A minibinder against a bacterial DUF433 protein

The binder covers a mostly helical surface of a bacterial DUF433 domain-containing protein. Aromatic and aliphatic side chains run along one stretch of this surface, and a neighbouring helix adds a glutamate, a glutamine and a methionine. The binder, 75 residues long, meets the site with three helices and their connecting loops. All structures and binding effects described here are inferred by computation, and none is an experimental observation.

Target sequence: MHNNKILYNGLKIERTDHPHIVRVSGVGGGEPIIMGTRIMVRTIIEQYQMGSSVEEILWDYPNLTSAQVHDALSYYHDHKAEMDAILAQATYEYWQPVILQLGTHHAKTVSQ

Starting binder sequence: MSKKYKKLMELAKKELTDEESIKKFIKEARKAEGYHVILAAIYIAEAVLENVDPNSDLGKELKEAIEELEEKLSQ

Each design alters the working design, the best one so far, and is compared with it. Among the residues named below, those numbered up to 44 belong to the binder and those from 46 upward to the target.

The first design has alanine in place of Glu15, a first-helix residue that lies against the target's Ile99, Leu100 and His105 and shares a backbone hydrogen bond with Thr104. Computed binding falls sharply, and no reliable bound arrangement emerges. A methyl group is probably too short to cover this hydrophobic patch.

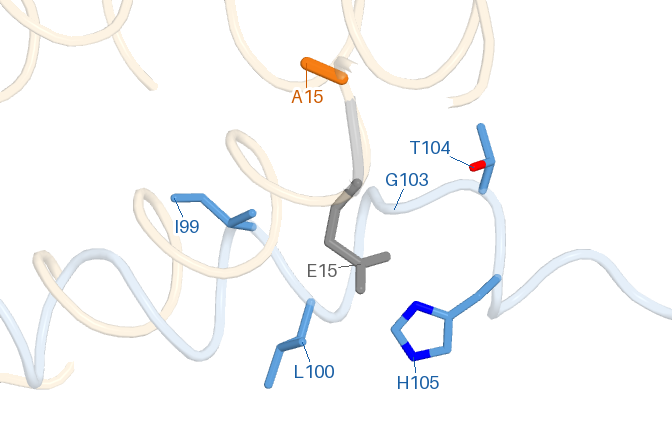
Alanine in place of Glu15, overlaid on the earlier pose near Ile99, Leu100 and His105, with the old side chain gray, the new one orange and target residues blue. Here and below, any dashes link polar atoms that lie close in one sampled model; the text goes by what most predictions agree on, which may be fewer bonds.

The next design has arginine in place of Lys14, which grazes Thr104, and tryptophan in place of Tyr35, which rests against Gln49 and Met50 from the third helix. The modelled interaction gets weaker. Arginine only brushes His105, tryptophan keeps tyrosine's partners, and the binder's Leu11 loses Leu100. The larger ring may fit less well, but either substitution could be responsible.

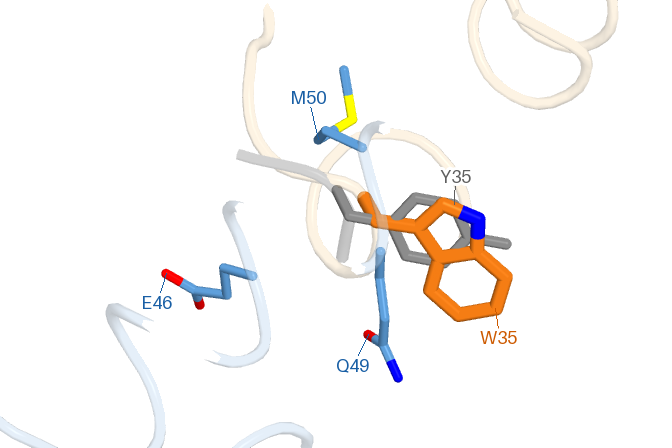
Tryptophan in place of Tyr35, with the target's Glu46, Gln49 and Met50.

Another pairing puts lysine in place of Leu8, nestled among Thr91, Tyr92, Trp95 and Gln96, and phenylalanine in place of Leu16, a loop residue touching Ile99 and Leu102. Computed binding goes far down, leaving no dependable pose. Burying a charge among aromatic rings is a likely cost, although the phenylalanine may contribute.

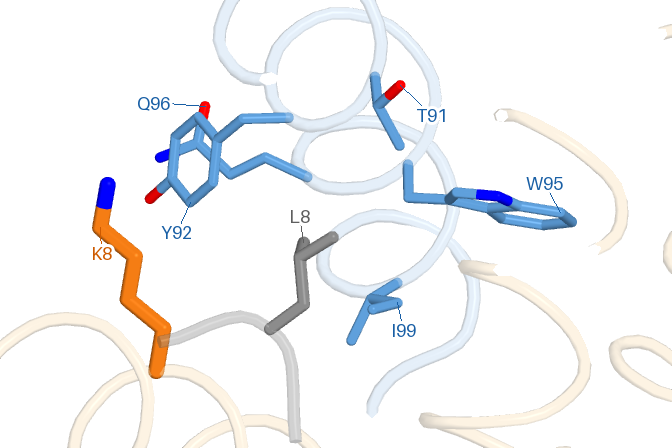
Lysine in place of Leu8, overlaid on the earlier pose near Thr91, Tyr92, Trp95 and Gln96.

Glutamate goes in place of Lys7, which leans on Tyr92 from the first helix. The modelled interaction gets stronger, and Glu7 enters the working design. It keeps the Tyr92 contact, while the binder's Lys4 now meets Ala88 and Tyr92 and hydrogen-bonds to Gln89. An opposite charge one helical turn away plausibly steadies Lys4 and this end of the helix.

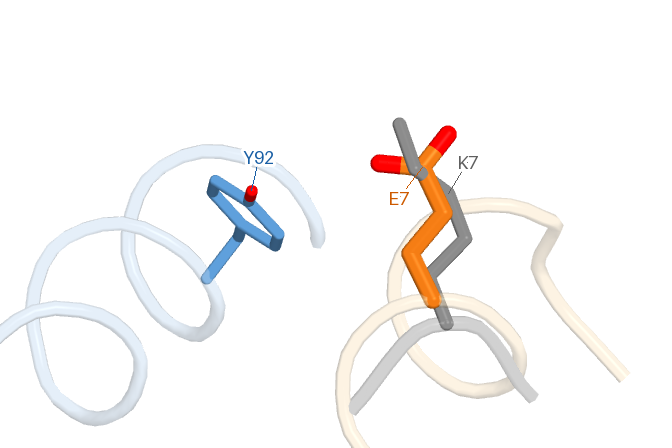
Glutamate in place of Lys7, beside the target's Tyr92.

The following design has histidine in place of Glu15, which touches Ile99, Leu100 and the Thr104 backbone, and lysine in place of Gly34, a loop residue just within reach of Glu46 and Met50. Computed binding goes up, and both substitutions are kept. His15 retains only Leu100, and Tyr35 loses a backbone hydrogen bond to Glu46, but Lys34 forms a salt bridge with that glutamate. The charge pair is an attractive explanation, though its share cannot be separated from the histidine's.

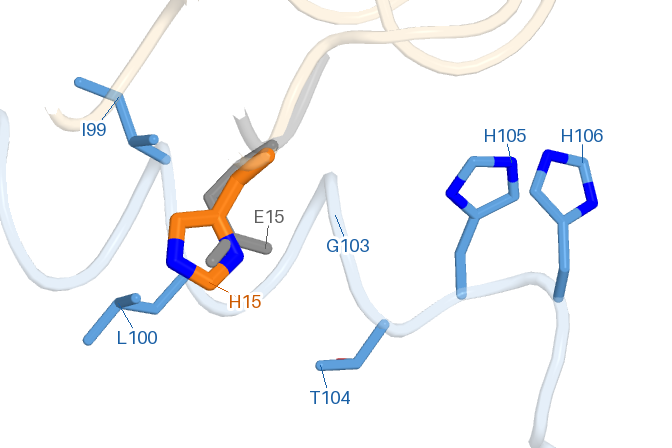
Histidine in place of Glu15, with the target's Ile99, Leu100 and Thr104.

With phenylalanine in place of Tyr5, which contacts Ala88 and Thr91, computed binding holds about steady, so the tyrosine stays. The new ring meets Thr91 alone. Neither the hydroxyl nor the Ala88 contact seems to matter much.

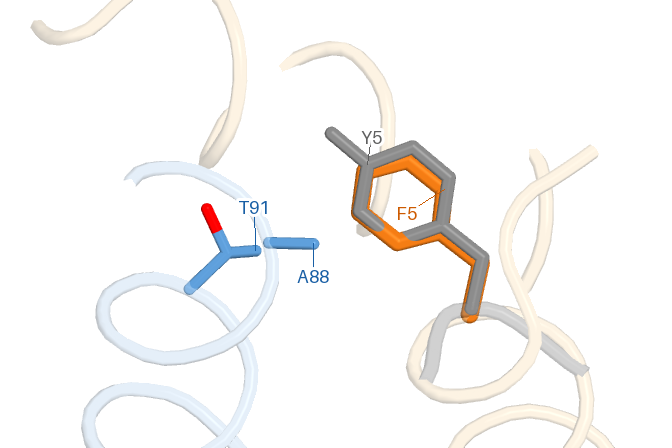
Phenylalanine in place of Tyr5, near the target's Ala88 and Thr91.

In the third helix, isoleucine goes in place of His36, which hydrogen-bonds to Gln49 and touches Leu87, and serine in place of Ala41, which faces Trp95. The modelled interaction weakens. Ile36 keeps Leu87 and trades Gln49 for Thr91, while the binder's Leu8 loses Thr91 and Tyr5 loses Ala88. Ser41 still meets Trp95. The branched isoleucine may shift the helices, or the hydroxyl may sit poorly against the indole ring.

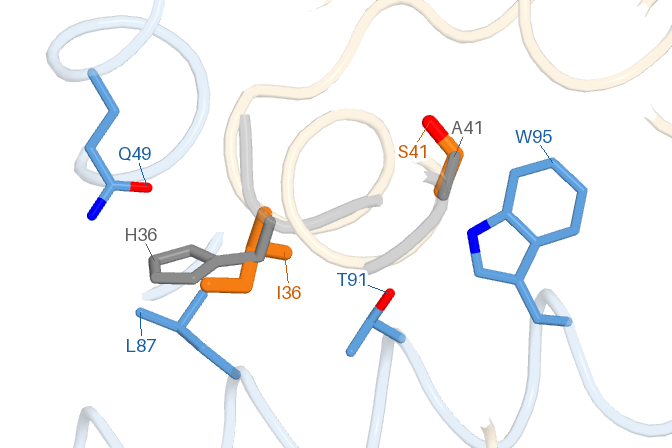
Isoleucine in place of His36 and serine in place of Ala41, with the target's Gln49, Leu87, Thr91 and Trp95.

Nearby, proline goes in place of Ala40, which lightly touches Thr91 and Trp95. Computed binding drops steeply. Proline sits closer to both residues and His36 gains contacts, but the Lys34 salt bridge and the Glu7 contact with Tyr92 disappear. Lacking an amide hydrogen, proline probably distorts the helix, a cost that added contacts do not repay.

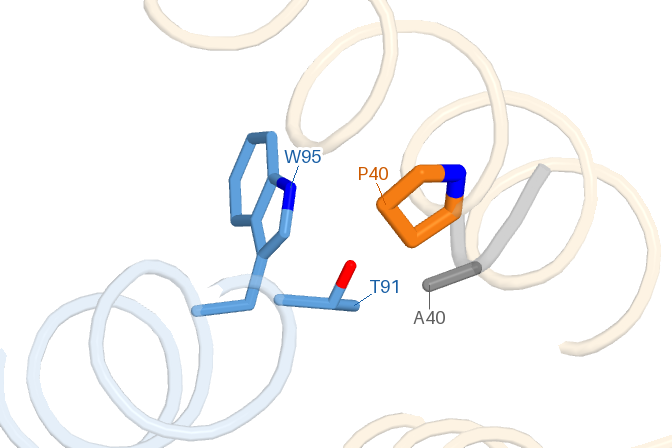
Proline in place of Ala40, beside the target's Thr91 and Trp95.

The next design combines methionine in place of Tyr5, the neighbour of Ala88 and Thr91, with phenylalanine in place of His15, the neighbour of Leu100. The modelled interaction is essentially unchanged, and neither is adopted. Met5 finds no lasting partner, Phe15 covers Leu100 and Gly103, and His36 exchanges its Gln49 hydrogen bond for bonds to Glu46 and Thr91. Both sites seem tolerant, although gains and losses could be cancelling.

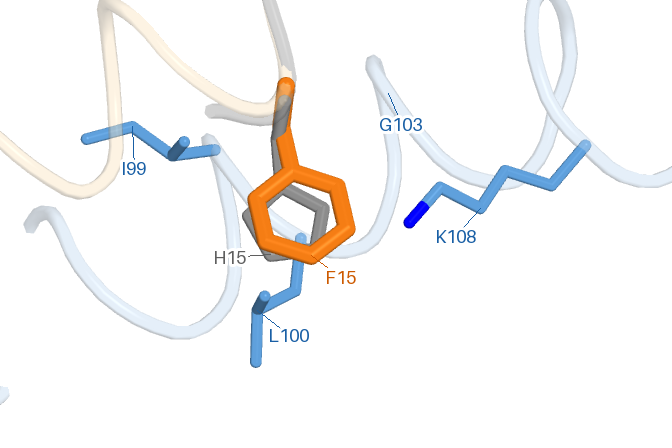
Phenylalanine in place of His15, near the target's Ile99, Leu100 and Gly103.

Phenylalanine in place of Glu7 alters a side chain lying against Tyr92. The modelled interaction becomes much weaker. The ring still touches Tyr92, but the binder's Lys4 loses both that residue and its Gln89 hydrogen bond, and Tyr5 loses Ala88. As with lysine here, the missing negative charge may leave this end of the helix less well organized, and the bulky ring may also crowd it.

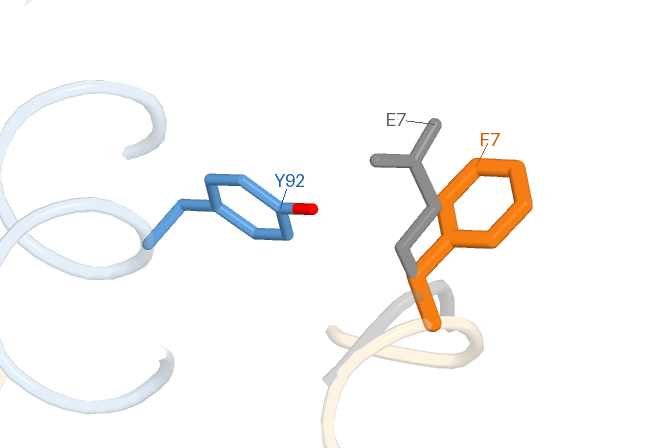
Phenylalanine in place of Glu7, beside the target's Tyr92.

Serine goes in place of Val37, which sits against Tyr94 and Trp95 and makes a backbone hydrogen bond to the latter, and lysine in place of Ala40, at the fringe of Thr91 and Trp95. Computed binding goes down heavily, with no trustworthy pose. Together the substitutions remove a hydrophobic side chain and add a long charged one beside the indole, and either could spoil the fit.

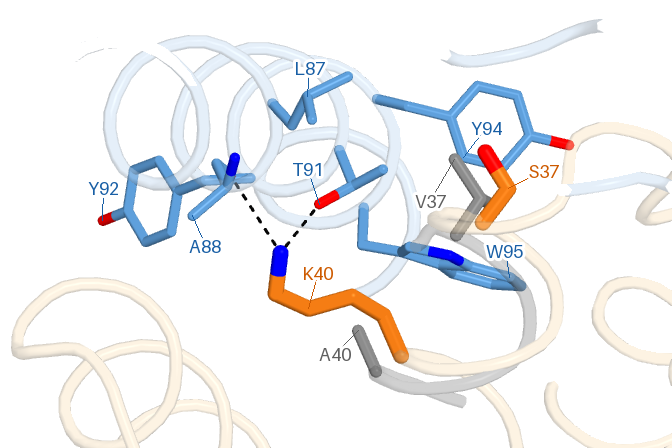
Serine in place of Val37 and lysine in place of Ala40, overlaid on the earlier pose near Thr91, Tyr94 and Trp95.

Asparagine in place of His15, which touches Leu100, comes with phenylalanine in place of Tyr35, which touches Gln49 and Met50. Computed binding hardly moves, and the working design stands. Asn15 only skims Ile99, Leu100 and Gly103, while Phe35 keeps both partners. The Tyr35 hydroxyl appears dispensable, and so does close packing at position 15 in this design, so lost packing may not fully explain the earlier alanine result.

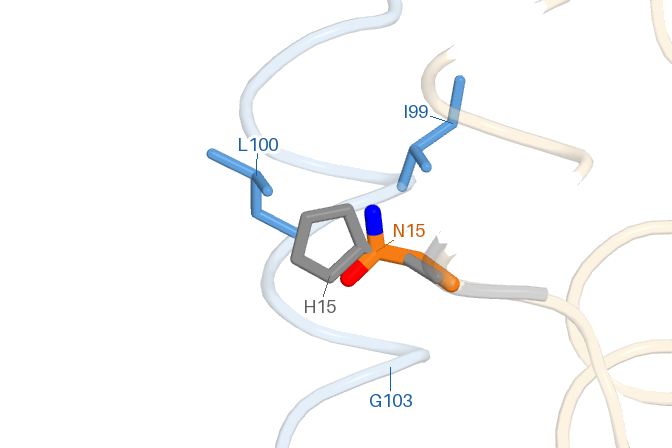
Asparagine in place of His15, near the target's Ile99, Leu100 and Gly103.

Another design has leucine in place of Lys4, which meets Ala88 and Tyr92 and hydrogen-bonds to Gln89, and methionine in place of Leu16, which meets Ile99 and Leu102. The modelled interaction stays about level, and neither is retained. Leu4 touches all three of lysine's partners, while Met16 keeps only Ile99. Nonpolar contact can apparently stand in for the hydrogen bond, which suggests that the bond alone does not explain the benefit of Glu7.

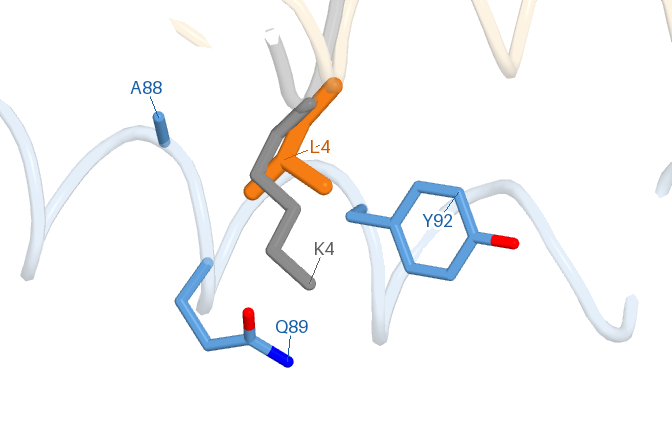
Leucine in place of Lys4, with the target's Ala88, Gln89 and Tyr92.

Aspartate goes in place of Glu20, a second-helix residue grazing His105, and methionine in place of His36, the partner of Gln49 and Leu87. Computed binding shows no real change, and both are set aside. Asp20 makes no persistent contact, and Met36 only brushes Gln49, Leu87 and Thr91. The hydrogen bond to Gln49 therefore seems optional.

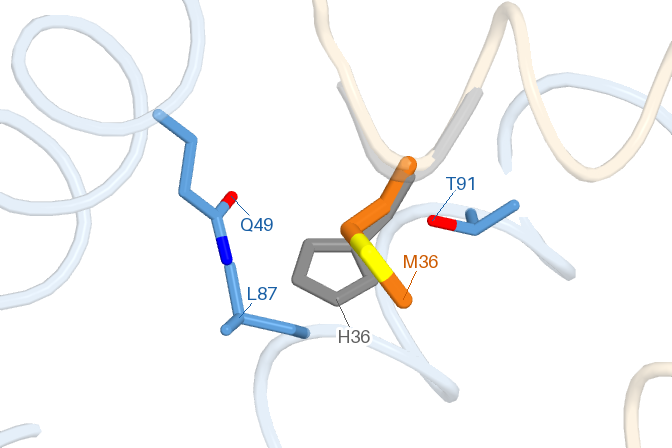
Methionine in place of His36, near the target's Gln49, Leu87 and Thr91.

The next pairing is asparagine in place of Ser2, which sits near the binder's amino terminus and grazes Ala88, and asparagine in place of His36, which bonds to Gln49 and touches Leu87. The modelled interaction strengthens, and both join the working design. Asn2 settles against Ala88, while Asn36 keeps the hydrogen bond and gives up Leu87. A compact amide may fit more easily beside Gln49, but the gain belongs to the pair.

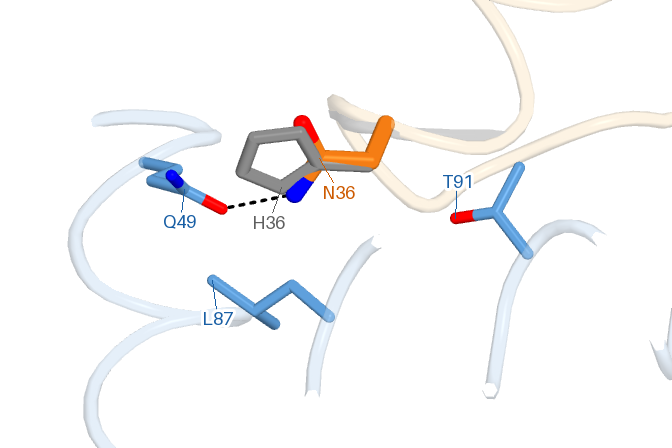
Asparagine in place of His36, with the target's Gln49, Leu87 and Thr91.

With leucine in place of Ala41, which faces Trp95, computed binding goes down. Leucine still touches the indole, but the binder's Val37 loses Tyr94, Glu28 loses Val98, and Lys4 loses its bond to Gln89. Despite a little new contact elsewhere, the larger side chain probably wedges the surfaces apart.

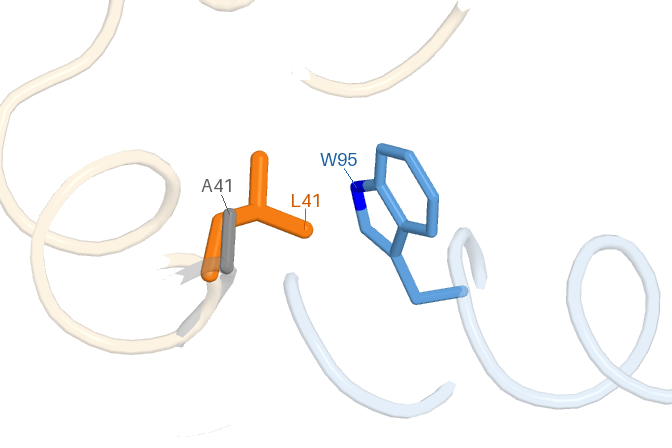
Leucine in place of Ala41, beside the target's Trp95.

The following design has serine in place of Asn2, which rests against Ala88, and glycine in place of Lys34, the salt-bridge partner of Glu46. The modelled interaction gets weaker. Both restored residues reach the target only faintly, and the salt bridge is gone. This supports a role for the charge pair, though again the lysine does not change alone.

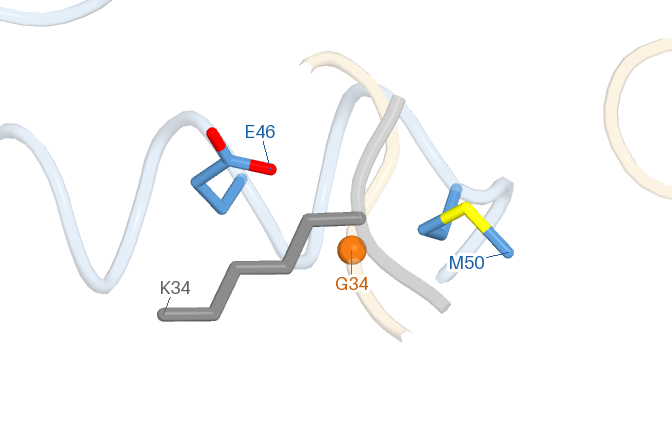
Glycine in place of Lys34, near the target's Glu46 and Met50.

In the first helix, tyrosine goes in place of Leu11, which lies across Gln96, Ile99 and Leu100, and tryptophan in place of Ala12, which just reaches Ile99. Computed binding falls a long way. Trp12 meets Tyr92, Trp95 and Ile99, but Tyr11 leaves leucine's patch and merely grazes Gln112, while Asn2, Lys4 and Glu7 all lose contacts. The two large rings appear to force a different seating of the binder.

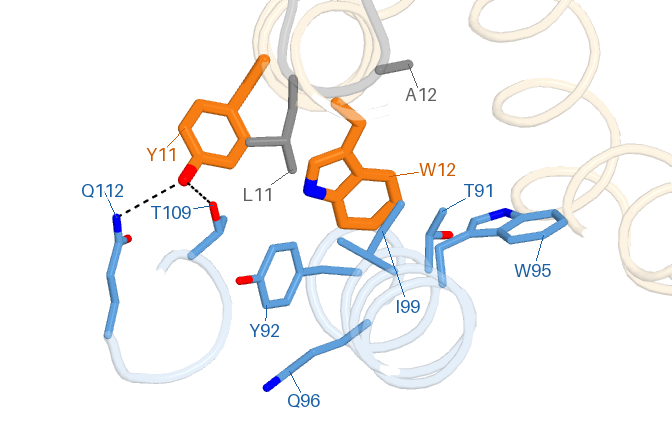
Tyrosine in place of Leu11 and tryptophan in place of Ala12, with the old binder overlaid on the new pose near Tyr92, Trp95, Ile99 and Gln112.

Aspartate in place of Ala12, at the edge of Ile99, is paired with phenylalanine in place of Lys24, which touches Leu102 from the second helix. The modelled interaction is weaker. Asp12 remains marginal to Ile99 and Phe24 meets Val98 instead of Leu102, while the binder's Leu8 loses Gln96 and Leu16 loses Leu102. A carboxylate in nonpolar surroundings or the lost cover over Leu102 could be the cause.

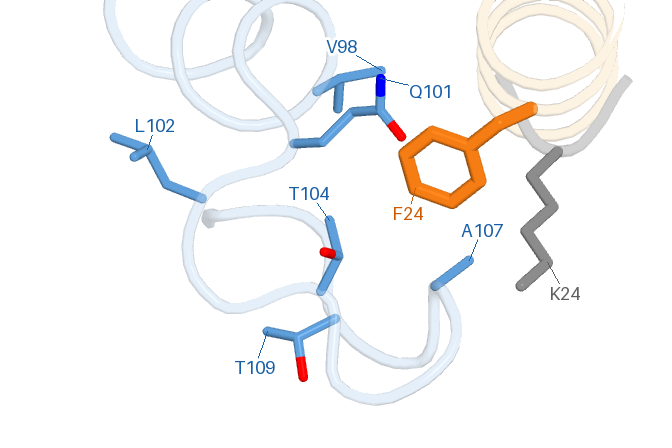
Phenylalanine in place of Lys24, near the target's Val98 and Leu102.

The best design overall carries Asn2, Glu7, His15, Lys34 and Asn36. Its computed binding is far above that of the starting binder, and its interface is modelled with confidence.

Final binder sequence: MNKKYKELMELAKKHLTDEESIKKFIKEARKAEKYNVILAAIYIAEAVLENVDPNSDLGKELKEAIEELEEKLSQ

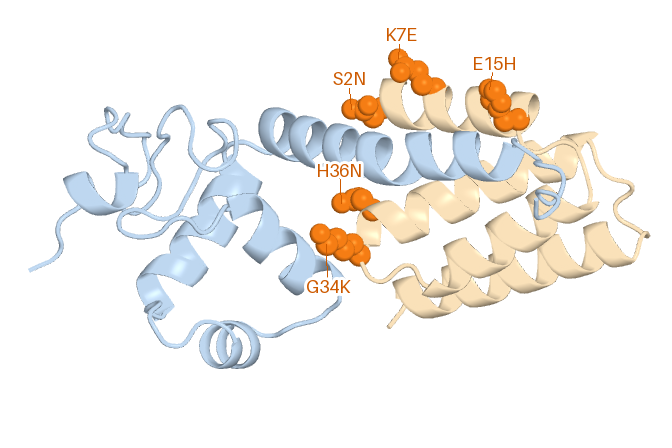
The final complex, with the target pale blue, the binder pale orange and the side chains that differ from the start as orange spheres.

The predictions favor a close hydrophobic fit around the target's Trp95 and along Tyr92, Ile99, Leu100 and Leu102. The binder supplies it with aliphatic side chains at Leu8, Leu11, Leu16, Val37 and Ile44, alongside the ring of Phe25, though none of these is tested alone. Small alanines are preferred at positions 12, 40 and 41. Designs that bring charge or bulk into this core, or proline into the third helix, have lower computed binding even when they add contacts.

At the rim, the predictions favor glutamate at position 7 beside Tyr92, lysine at 34 opposite Glu46, and asparagines at 2 and 36 against Ala88 and Gln49, with only the glutamate's benefit shown in isolation. Tyrosine or phenylalanine suits position 35 over Gln49 and Met50. Positions 4, 5 and 15 accept varied side chains, but alanine at 15 and phenylalanine at 7 are predicted to be costly and are best avoided.